# Nanobody mutations against a bacterial DUF7678 domain-containing protein

The surface covered by this nanobody was a set of β-strands and their neighboring loops on a bacterial DUF7678 domain-containing protein. Along the strands, large aromatic side chains were mixed with small residues such as glycine and alanine, while the loops carried several acidic groups.

The target sequence, which may be one domain of the full protein: MPEHTITTDCVWRNWLGGTVDSLPFAAKICDINSPDGIDNGRVLKLFLYTEDGEQELAAYERGWSIYPTGKQEASMDALIAYCATLPPADDWHIQAGGENPTLC

The starting nanobody (VHH): QVQLVETGGGLVQPGGSLRLSCTASGFNIRYARMNWVRQAPGKGLEWLSGIIGVIDITYYADSVKGRFTISRDNAKNTLYLQMNSLQPDDTAVYFCAKDKKLWKGNPGDLGGMAYWGQGTQVTVSS

This is the structural model for those sequences.
Amino acid sequence: MPEHTITTDCVWRNWLGGTVDSLPFAAKICDINSPDGIDNGRVLKLFLYTEDGEQELAAYERGWSIYPTGKQEASMDALIAYCATLPPADDWHIQAGGENPTLC
Amino acid sequence: QVQLVETGGGLVQPGGSLRLSCTASGFNIRYARMNWVRQAPGKGLEWLSGIIGVIDITYYADSVKGRFTISRDNAKNTLYLQMNSLQPDDTAVYFCAKDKKLWKGNPGDLGGMAYWGQGTQVTVSS
């Protein structure tokens, strides 16, 4: 099966920061599904960057302004699915990928 | 190519205010982790403030909290430091610096700051 590696490096309110397949990301996540979210889901805003953090590979903020391609789209899709499994933001001390995120 | 250029330094009287600017090129400041750091005459580097891009989390050293405000103008690709209630011991060269990684390192970790401007002199004197 395809395997994706997600780390959660920090949290702030309902924002989650980390990496997916070594690609840095920032995601704003609603506690429940939202019509403003990606595919009416829990991810309200999503930003994905090149591994060095210098360029934006994906940007969702009330719609897509940058949409990823190829393997980066697969990494993004894994991240979105992962975000949908998270508890409400107040409980994010629970590990994602086996790590406790720290406050940003 | 990443470049940072600080401007806005100068001579100011105690109690005065000054706003520093840091114009960035080679990257989009909206998505960067940026810092202000200063070096007083004969002293080491002192981290003052930082901002994490997209989510706009701001941090301040205790020595400047309440007096200094970090901000940015994404349209101008420019970072700012508003400095109020300046005192003689704020005299220093002020640098802006970009972390190499967005999420790595504790706030104020100088070792993670890979790109630096040339600095701008601030002198607070009667």
């Amino acid at each position: 099966m395809p395997e994706h590696t997600i780390t959660t490096d920090c949290v702030w309110r309902n924002w989650l920061g980390g990496t997916v397949d070594s690609l840095p990301f920032a995601a704003k996540i609603c506690d429940i599904n939202s019509p403003d979210g990606i595919d009416n889901g829990r991810v309200l805003k999503l930003f994905l960057y090149t591994e060095d953090g210098e360029q934006e590979l994906a940007a969702y903020e009330r719609g897509w302004s940058i949409y990823p391609t190829g393997k980066q789209e697969a990494s993004m899709d894994a991240l979105i699915a992962y975000c949908a499994t998270l508890p409400p933001a107040d409980d994010w001390h629970i590990q994602a990928g086996g790590e406790n995120p720290t406050l940003c | 190519q990443v470049q940072l250029v600080e401007t806005g330094g100068g001579l100011v009287q105690p109690g005065g205010s000054l706003r520093l600017s840091c114009t960035a090129s080679g990257f989009n400041i909206r998505y960067a982790r940026m810092n202000w750091v200063r070096q007083a005459p004969g002293k080491g580097l002192e981290w003052l403030s930082g901002i994490i891009g997209v989510i706009d989390i701001t941090y301040y050293a205790d020595s400047v909290k309440g007096r200094f405000t970090i901000s940015r103008d994404n349209a101008k690709n420019t970072l700012y430091l508003q400095m109020n209630s300046l005192q003689p011991d704020d005299t220093a060269v002020y640098f802006c610096a970009k972390d190499k990684k967005l999420w790595k390192g504790n706030p104020g970790d100088l070792g993670g700051m890979a790109y630096w401007g040339q600095g701008t002199q601030v002198t607070v004197s009667s």

Residues are numbered sequentially along each chain, not by an antibody scheme, and CDR1, CDR2 and CDR3 are the nanobody's three binding loops. Every structure and every verdict on binding here came from prediction, and none was measured in an experiment.

In each round, a script mutated the working design, meaning the best design so far, and the variant was compared with it. The starting nanobody filled that role first. The model could not place it reliably on the target, so it offered no trustworthy contacts to reason from.

## Round 1: I52L/I55T

The CDR2 pair I52L/I55T made the nanobody less likely to bind, by the model. Leucine kept the size of isoleucine but moved its branch point, while threonine brought a smaller, more polar side chain. Neither design had a dependable placement, and the cost could not be assigned to either mutation. Both were discarded.

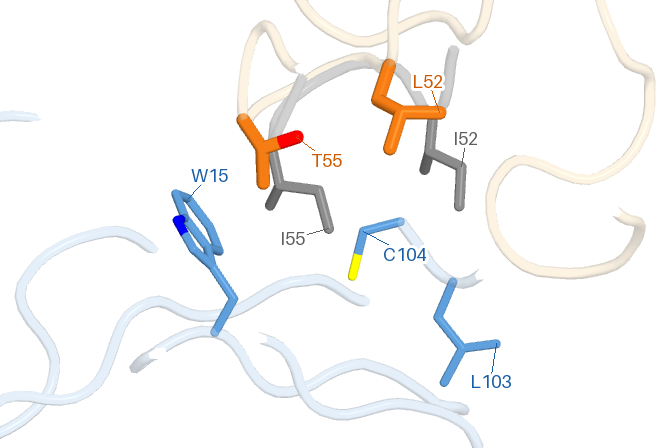
Binder mutations I52L/I55T are shown with target W15, L103 and C104, with old side chains in gray, new ones in orange and target residues in blue. These views use one predicted model apiece and draw its polar contacts as dashes; the text counts only contacts that most of the models share.

## Round 2: I55V

With I55V alone, the model again judged binding less likely. Valine is branched and hydrophobic like isoleucine but one carbon shorter, so the result hinted that side-chain reach mattered at this CDR2 position. There were no reliable contacts to check that idea against, and I55 stayed.

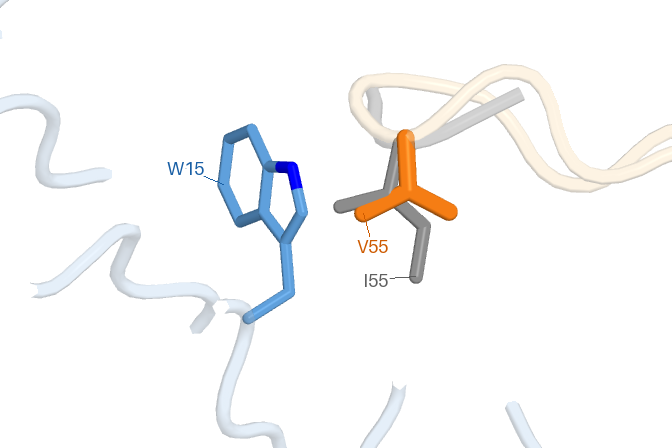
The binder's I55V mutation is shown with target W15.

## Round 3: V54W

V54W, also in CDR2, lowered the predicted likelihood of binding. Tryptophan's rigid double ring needs much more room than valine, which made crowding one possible cause. The nanobody's position was too uncertain to show a clash, however, and the working design kept its valine.

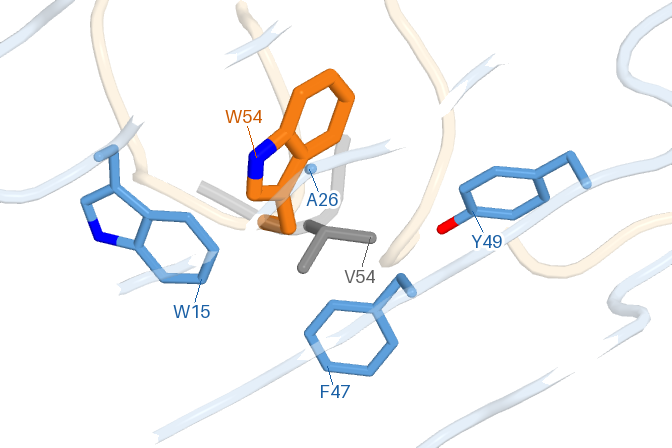
Binder V54W appears with target W15, A26, F47 and Y49.

## Round 4: Y31K

In CDR1, Y31K gave a variant that the model rated less likely to bind. The mutation exchanged an aromatic ring for a flexible, positively charged chain. Lysine can look attractive against an acidic target, but charge pairing depends on geometry, which remained unresolved here. The mutation was not kept.

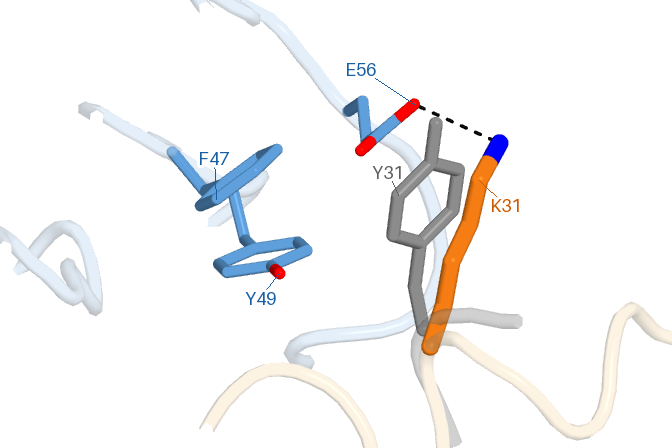
Target F47, Y49 and E56 are drawn around binder mutation Y31K.

## Round 5: R30F

Binding was also predicted to be less likely after R30F. This neighboring CDR1 mutation made roughly the opposite trade, giving up a positive charge for an aromatic ring. Phenylalanine cannot form arginine's salt bridges, though no dependable contacts showed whether one had been lost. R30 was retained.

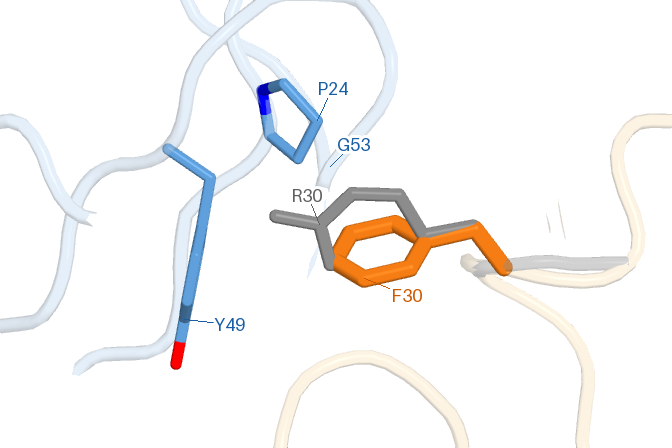
Binder R30F is shown with target P24, Y49 and G53, with the old binder laid onto the new pose.

## Round 6: Y59V/W103V

Y59V/W103V left the nanobody less likely to bind in the model's estimate. Two large aromatic residues, one in CDR2 and one in CDR3, became valines, losing both surface area and side-chain hydrogen-bonding groups. Without a settled complex or separate variants, their effects could not be told apart, and the pair was dropped.

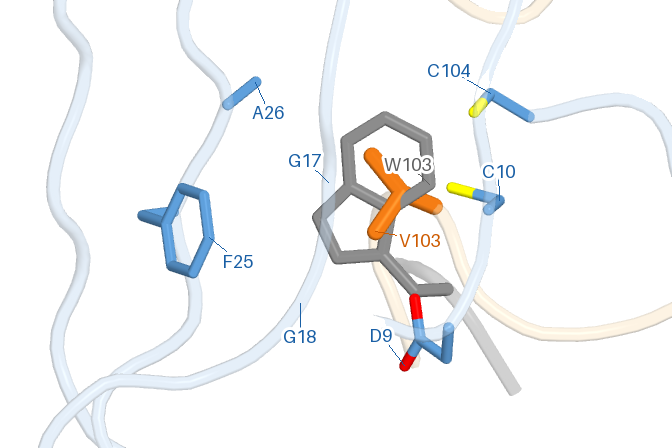
The binder's W103V mutation appears with target D9, C10, G17, G18, F25, A26 and C104.

## Round 7: F27V/I55V

The model found F27V/I55V less likely to bind than the working design. A phenylalanine at the start of CDR1 often helps support the loop, so shrinking it could have altered the loop's shape. Yet I55V in CDR2 had already been unfavorable alone, and no reliable contacts implicated F27V. Neither mutation went forward.

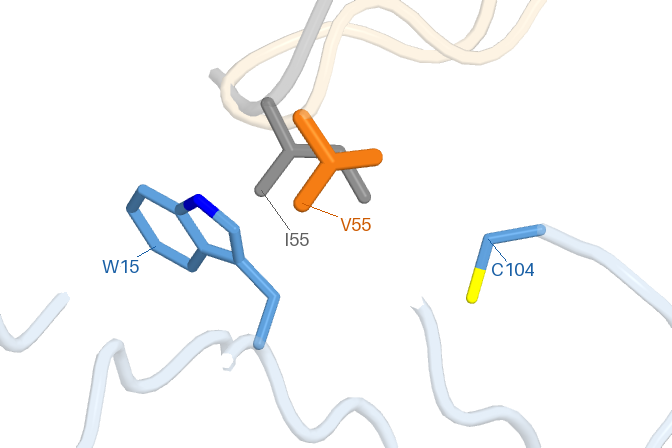
Binder I55V is drawn with target W15 and C104.

## Round 8: K104Y

K104Y in CDR3 reduced the modelled chance of binding. It replaced a flexible, charged side chain with a neutral aromatic one. Losing positive charge might have mattered against this acidic protein, but the uncertain placement left the cause open. The binder kept K104.

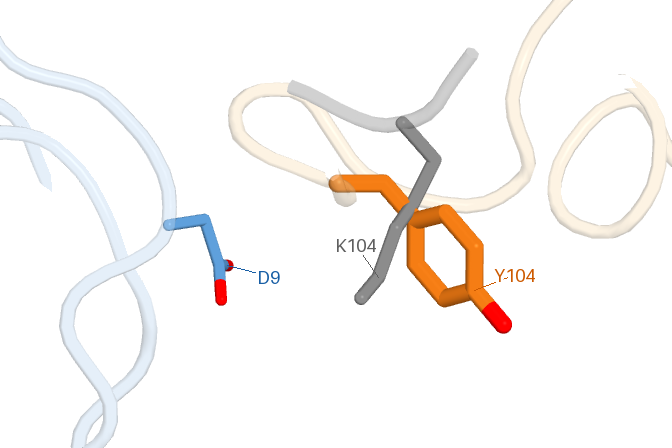
Target D9 is shown with the binder's K104Y mutation.

## Round 9: K98D/L102I

The CDR3 mutations K98D/L102I together made binding less likely, according to the model. The first reversed a charge near the base of the loop, and the second moved a hydrophobic branch closer to the backbone. No trustworthy contacts explained the result, and the starting nanobody remained the working design.

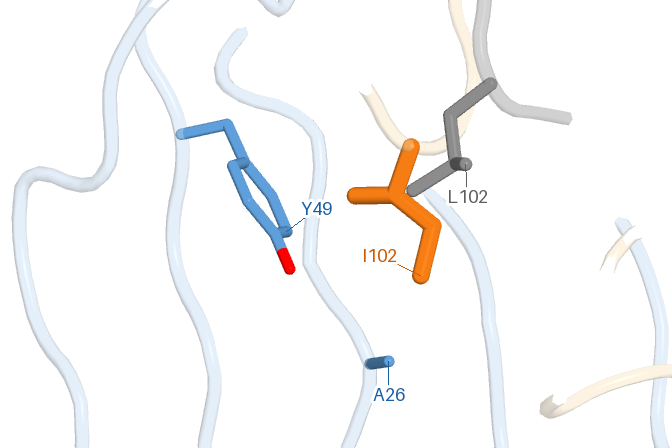
Binder L102I appears with target A26 and Y49.

## Round 10: I57K/W103L

I57K/W103L made the nanobody more likely to bind, by the model, and gave it a placement firm enough to interpret. In CDR2, the new K57 lay against target W12 and formed a hydrogen bond to the backbone of target C104, the last residue of that sequence. Lysine suits such a spot because its carbon chain can rest on a ring while its amino group reaches a polar partner.

In CDR3, L103 rested against target C10 and A26. Since both new residues touched the target and arrived together, neither could be credited alone. Both entered the working design.

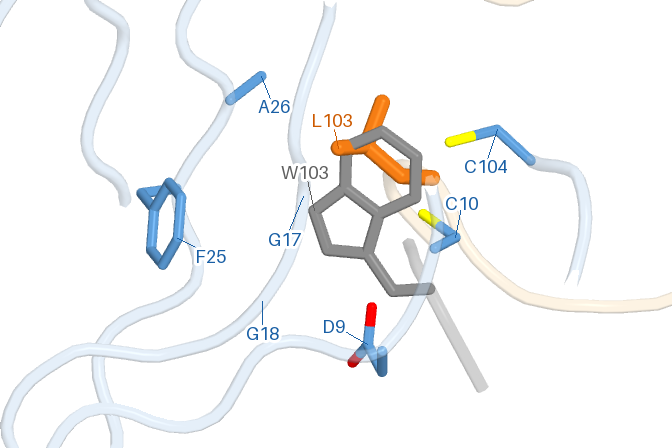
Binder mutation W103L is shown among target D9, C10, G17, G18, F25, A26 and C104.

## Round 11: Y31W/Y59V

Y31W/Y59V made predicted binding far less likely. In the working design, Y31 of CDR1 had leaned on target F47 and E56, and Y59 of CDR2 had hydrogen-bonded to the backbone of target C104. After the mutations, the model could no longer position the nanobody with confidence.

Tryptophan may have been too bulky at position 31, and valine had no hydroxyl to stand in for that of Y59. Either change, or both, could have caused the drop, so the round did not separate them. Both tyrosines stayed.

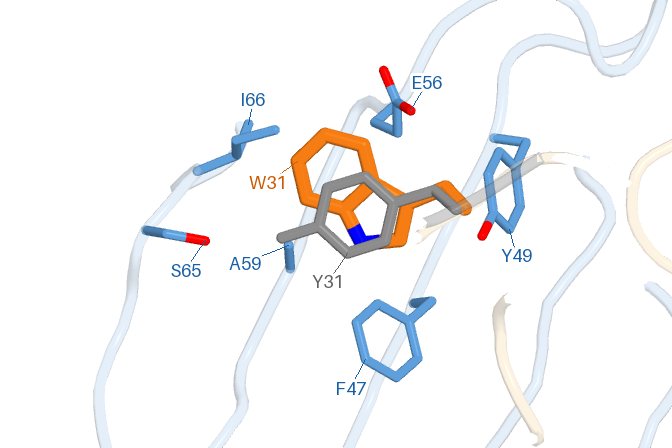
Binder Y31W is drawn with target F47, Y49, E56, A59, S65 and I66, with the variant laid onto the earlier design's pose.

## Round 12: Y31N

With Y31N, the model rated the nanobody more likely to bind. Tyrosine had contacted target F47 and E56, whereas asparagine gave up F47, stayed against E56, and both touched and hydrogen-bonded to target Y49. Elsewhere, binder V54 gained contact with target A26 and binder I55 with target C104, while binder L103 lost target C10.

A compact, neutral amide apparently suited this mixed aromatic and acidic patch. That reading also fitted the poorer results with the longer lysine and, less directly, the paired tryptophan. Y31N was carried forward.

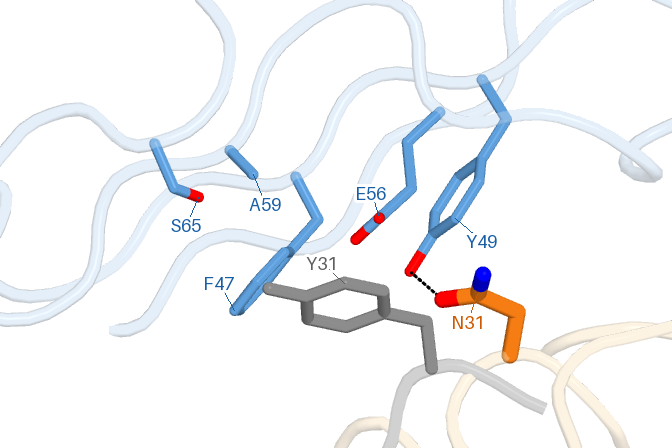
The binder's Y31N mutation appears with target F47, Y49, E56, A59 and S65.

## Round 13: I55V

I55V, now made in the updated working design, lowered the computed likelihood of binding. Isoleucine had touched target W12, W15 and C104. Valine kept the tryptophans but no longer reached C104, and a regained contact between binder L103 and target C10 did not compensate.

The agreement with round 2 suggested that position 55 needed more hydrophobic bulk than valine supplied beside these aromatic rings. Isoleucine was retained.

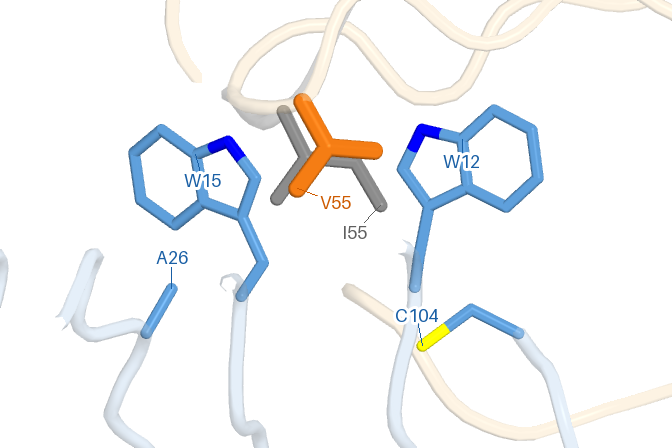
Target W12, W15, A26 and C104 are drawn with binder I55V.

## Round 14: I55M/D56E

After I55M/D56E in CDR2, the nanobody was about as likely to bind as before, by the model. Methionine met the same target residues as isoleucine, namely W12, W15 and C104, consistent with a need for hydrophobic reach. Binder residue 56 only grazed target W12, whether it was aspartate or glutamate.

Binder V54 and L103 both lost contact with target A26, and binder K57 lost its hydrogen bond to the target C104 backbone. Individual contacts could evidently disappear without shifting the overall prediction. The working design was unchanged.

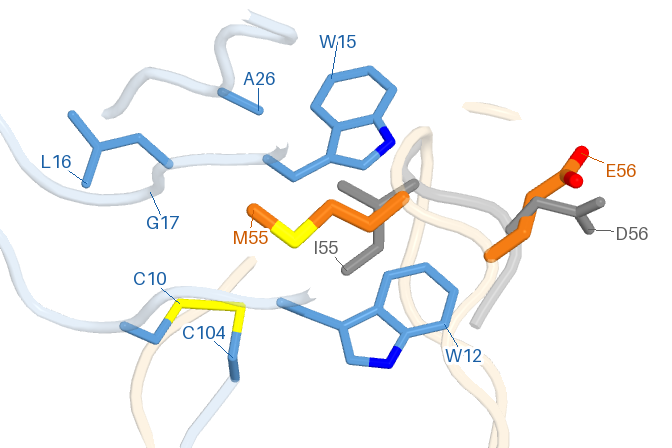
Binder I55M/D56E is shown with target C10, W12, W15, L16, G17, A26 and C104.

## Round 15: K104V

The K104V variant was less likely to bind in the model's assessment. In CDR3, lysine had lain against target D9. Valine kept that contact and added target C10, which binder L103 also regained, so lost packing did not explain the decline.

Both valine and the earlier tyrosine removed a positive charge, which may have been useful near the acidic D9, although no salt bridge was seen there. The lysine stayed.

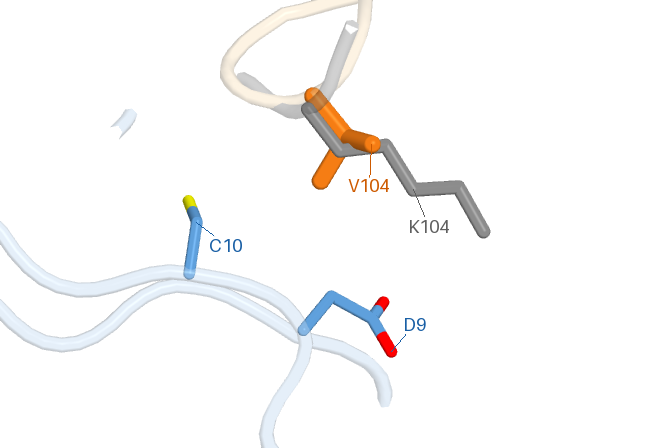
Binder mutation K104V appears with target D9 and C10.

## Round 16: L103W

L103W, which restored the starting residue at this CDR3 position, made the nanobody far more likely to bind, by the model. Leucine had touched target G17 and A26. Tryptophan kept these, extended to target D9, C10, G18 and C104, and hydrogen-bonded to the backbone of target G18 and F25. Glycine and alanine leave room on a strand surface, so the broad ring probably filled a hollow that leucine could not.

Binder Y115 also gained a hydrogen bond to target E54. The improvement came despite the loss of binder K98's salt bridge to target E54, binder I55's contact with target C104 and binder K104's contact with target D9.

W103 joined the working design. In hindsight, I57K may have been the helpful half of round 10, but it was never tested alone, and position 31 had changed in between.

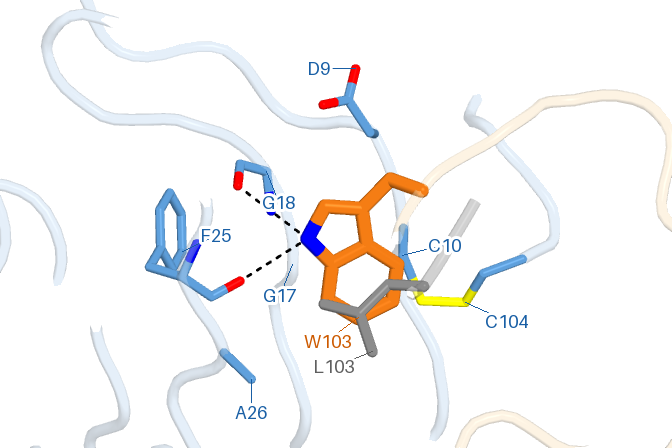
Binder L103W is drawn among target D9, C10, G17, G18, F25, A26 and C104.

## Round 17: L102F

The model judged L102F far less likely to bind. Leucine had sat against target Y49, and phenylalanine kept that contact while adding target P24. Binder K98 also recovered its salt bridge to target E54.

These gains did not account for so large a decline. The bigger ring might have strained CDR3 next to W103, but that was conjecture. L102 was kept.

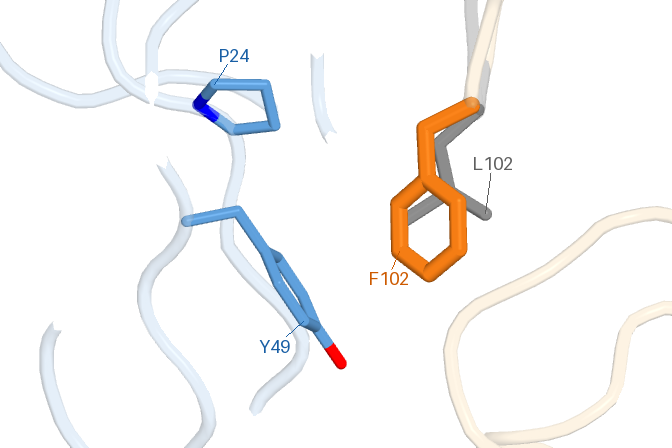
The binder's L102F mutation is shown with target P24 and Y49.

## The resulting design: Y31N/I57K

The best design overall came from round 16 and differed from the start only by Y31N/I57K. It was predicted to be far more likely to bind than the starting nanobody, and the model had moderate confidence in its interface.

Its sequence: QVQLVETGGGLVQPGGSLRLSCTASGFNIRNARMNWVRQAPGKGLEWLSGIIGVIDKTYYADSVKGRFTISRDNAKNTLYLQMNSLQPDDTAVYFCAKDKKLWKGNPGDLGGMAYWGQGTQVTVSS

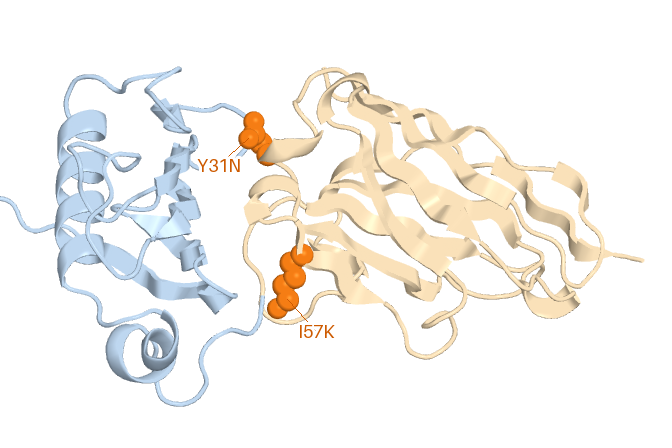
The whole final complex is shown with the target in pale blue, the binder in pale orange and the side chains changed by Y31N/I57K as orange spheres.

## What this target wanted from a binder

In CDR3, the predictions strongly favored tryptophan over leucine at binder position 103, where it covered the small residues G17, G18 and A26 of the target and bonded to the backbone. Beside it, they favored leucine at 102 against target Y49.

In CDR2, the preferred design used aliphatic side chains, with I52 on target C104, V54 on target A26 and F47, and I55 on target W12 and W15. Methionine appeared tolerable at 55, at least alongside D56E. Binder K57 lay against target W12, and Y59 hydrogen-bonded to the target C104 backbone, though neither was tested alone.

Toward the acidic loop residues, the predictions favored polar partners. Binder N31 hydrogen-bonded to target Y49 and E56, R30 formed a salt bridge with target E61, and Y115, which was never varied, hydrogen-bonded to target E54.

The binder changes to avoid, by the model, were tryptophan at 54, phenylalanine at 102, shortening I55 to valine, lysine at 31, and trading the positive charge at 30 or 104 for a hydrophobic or aromatic side chain.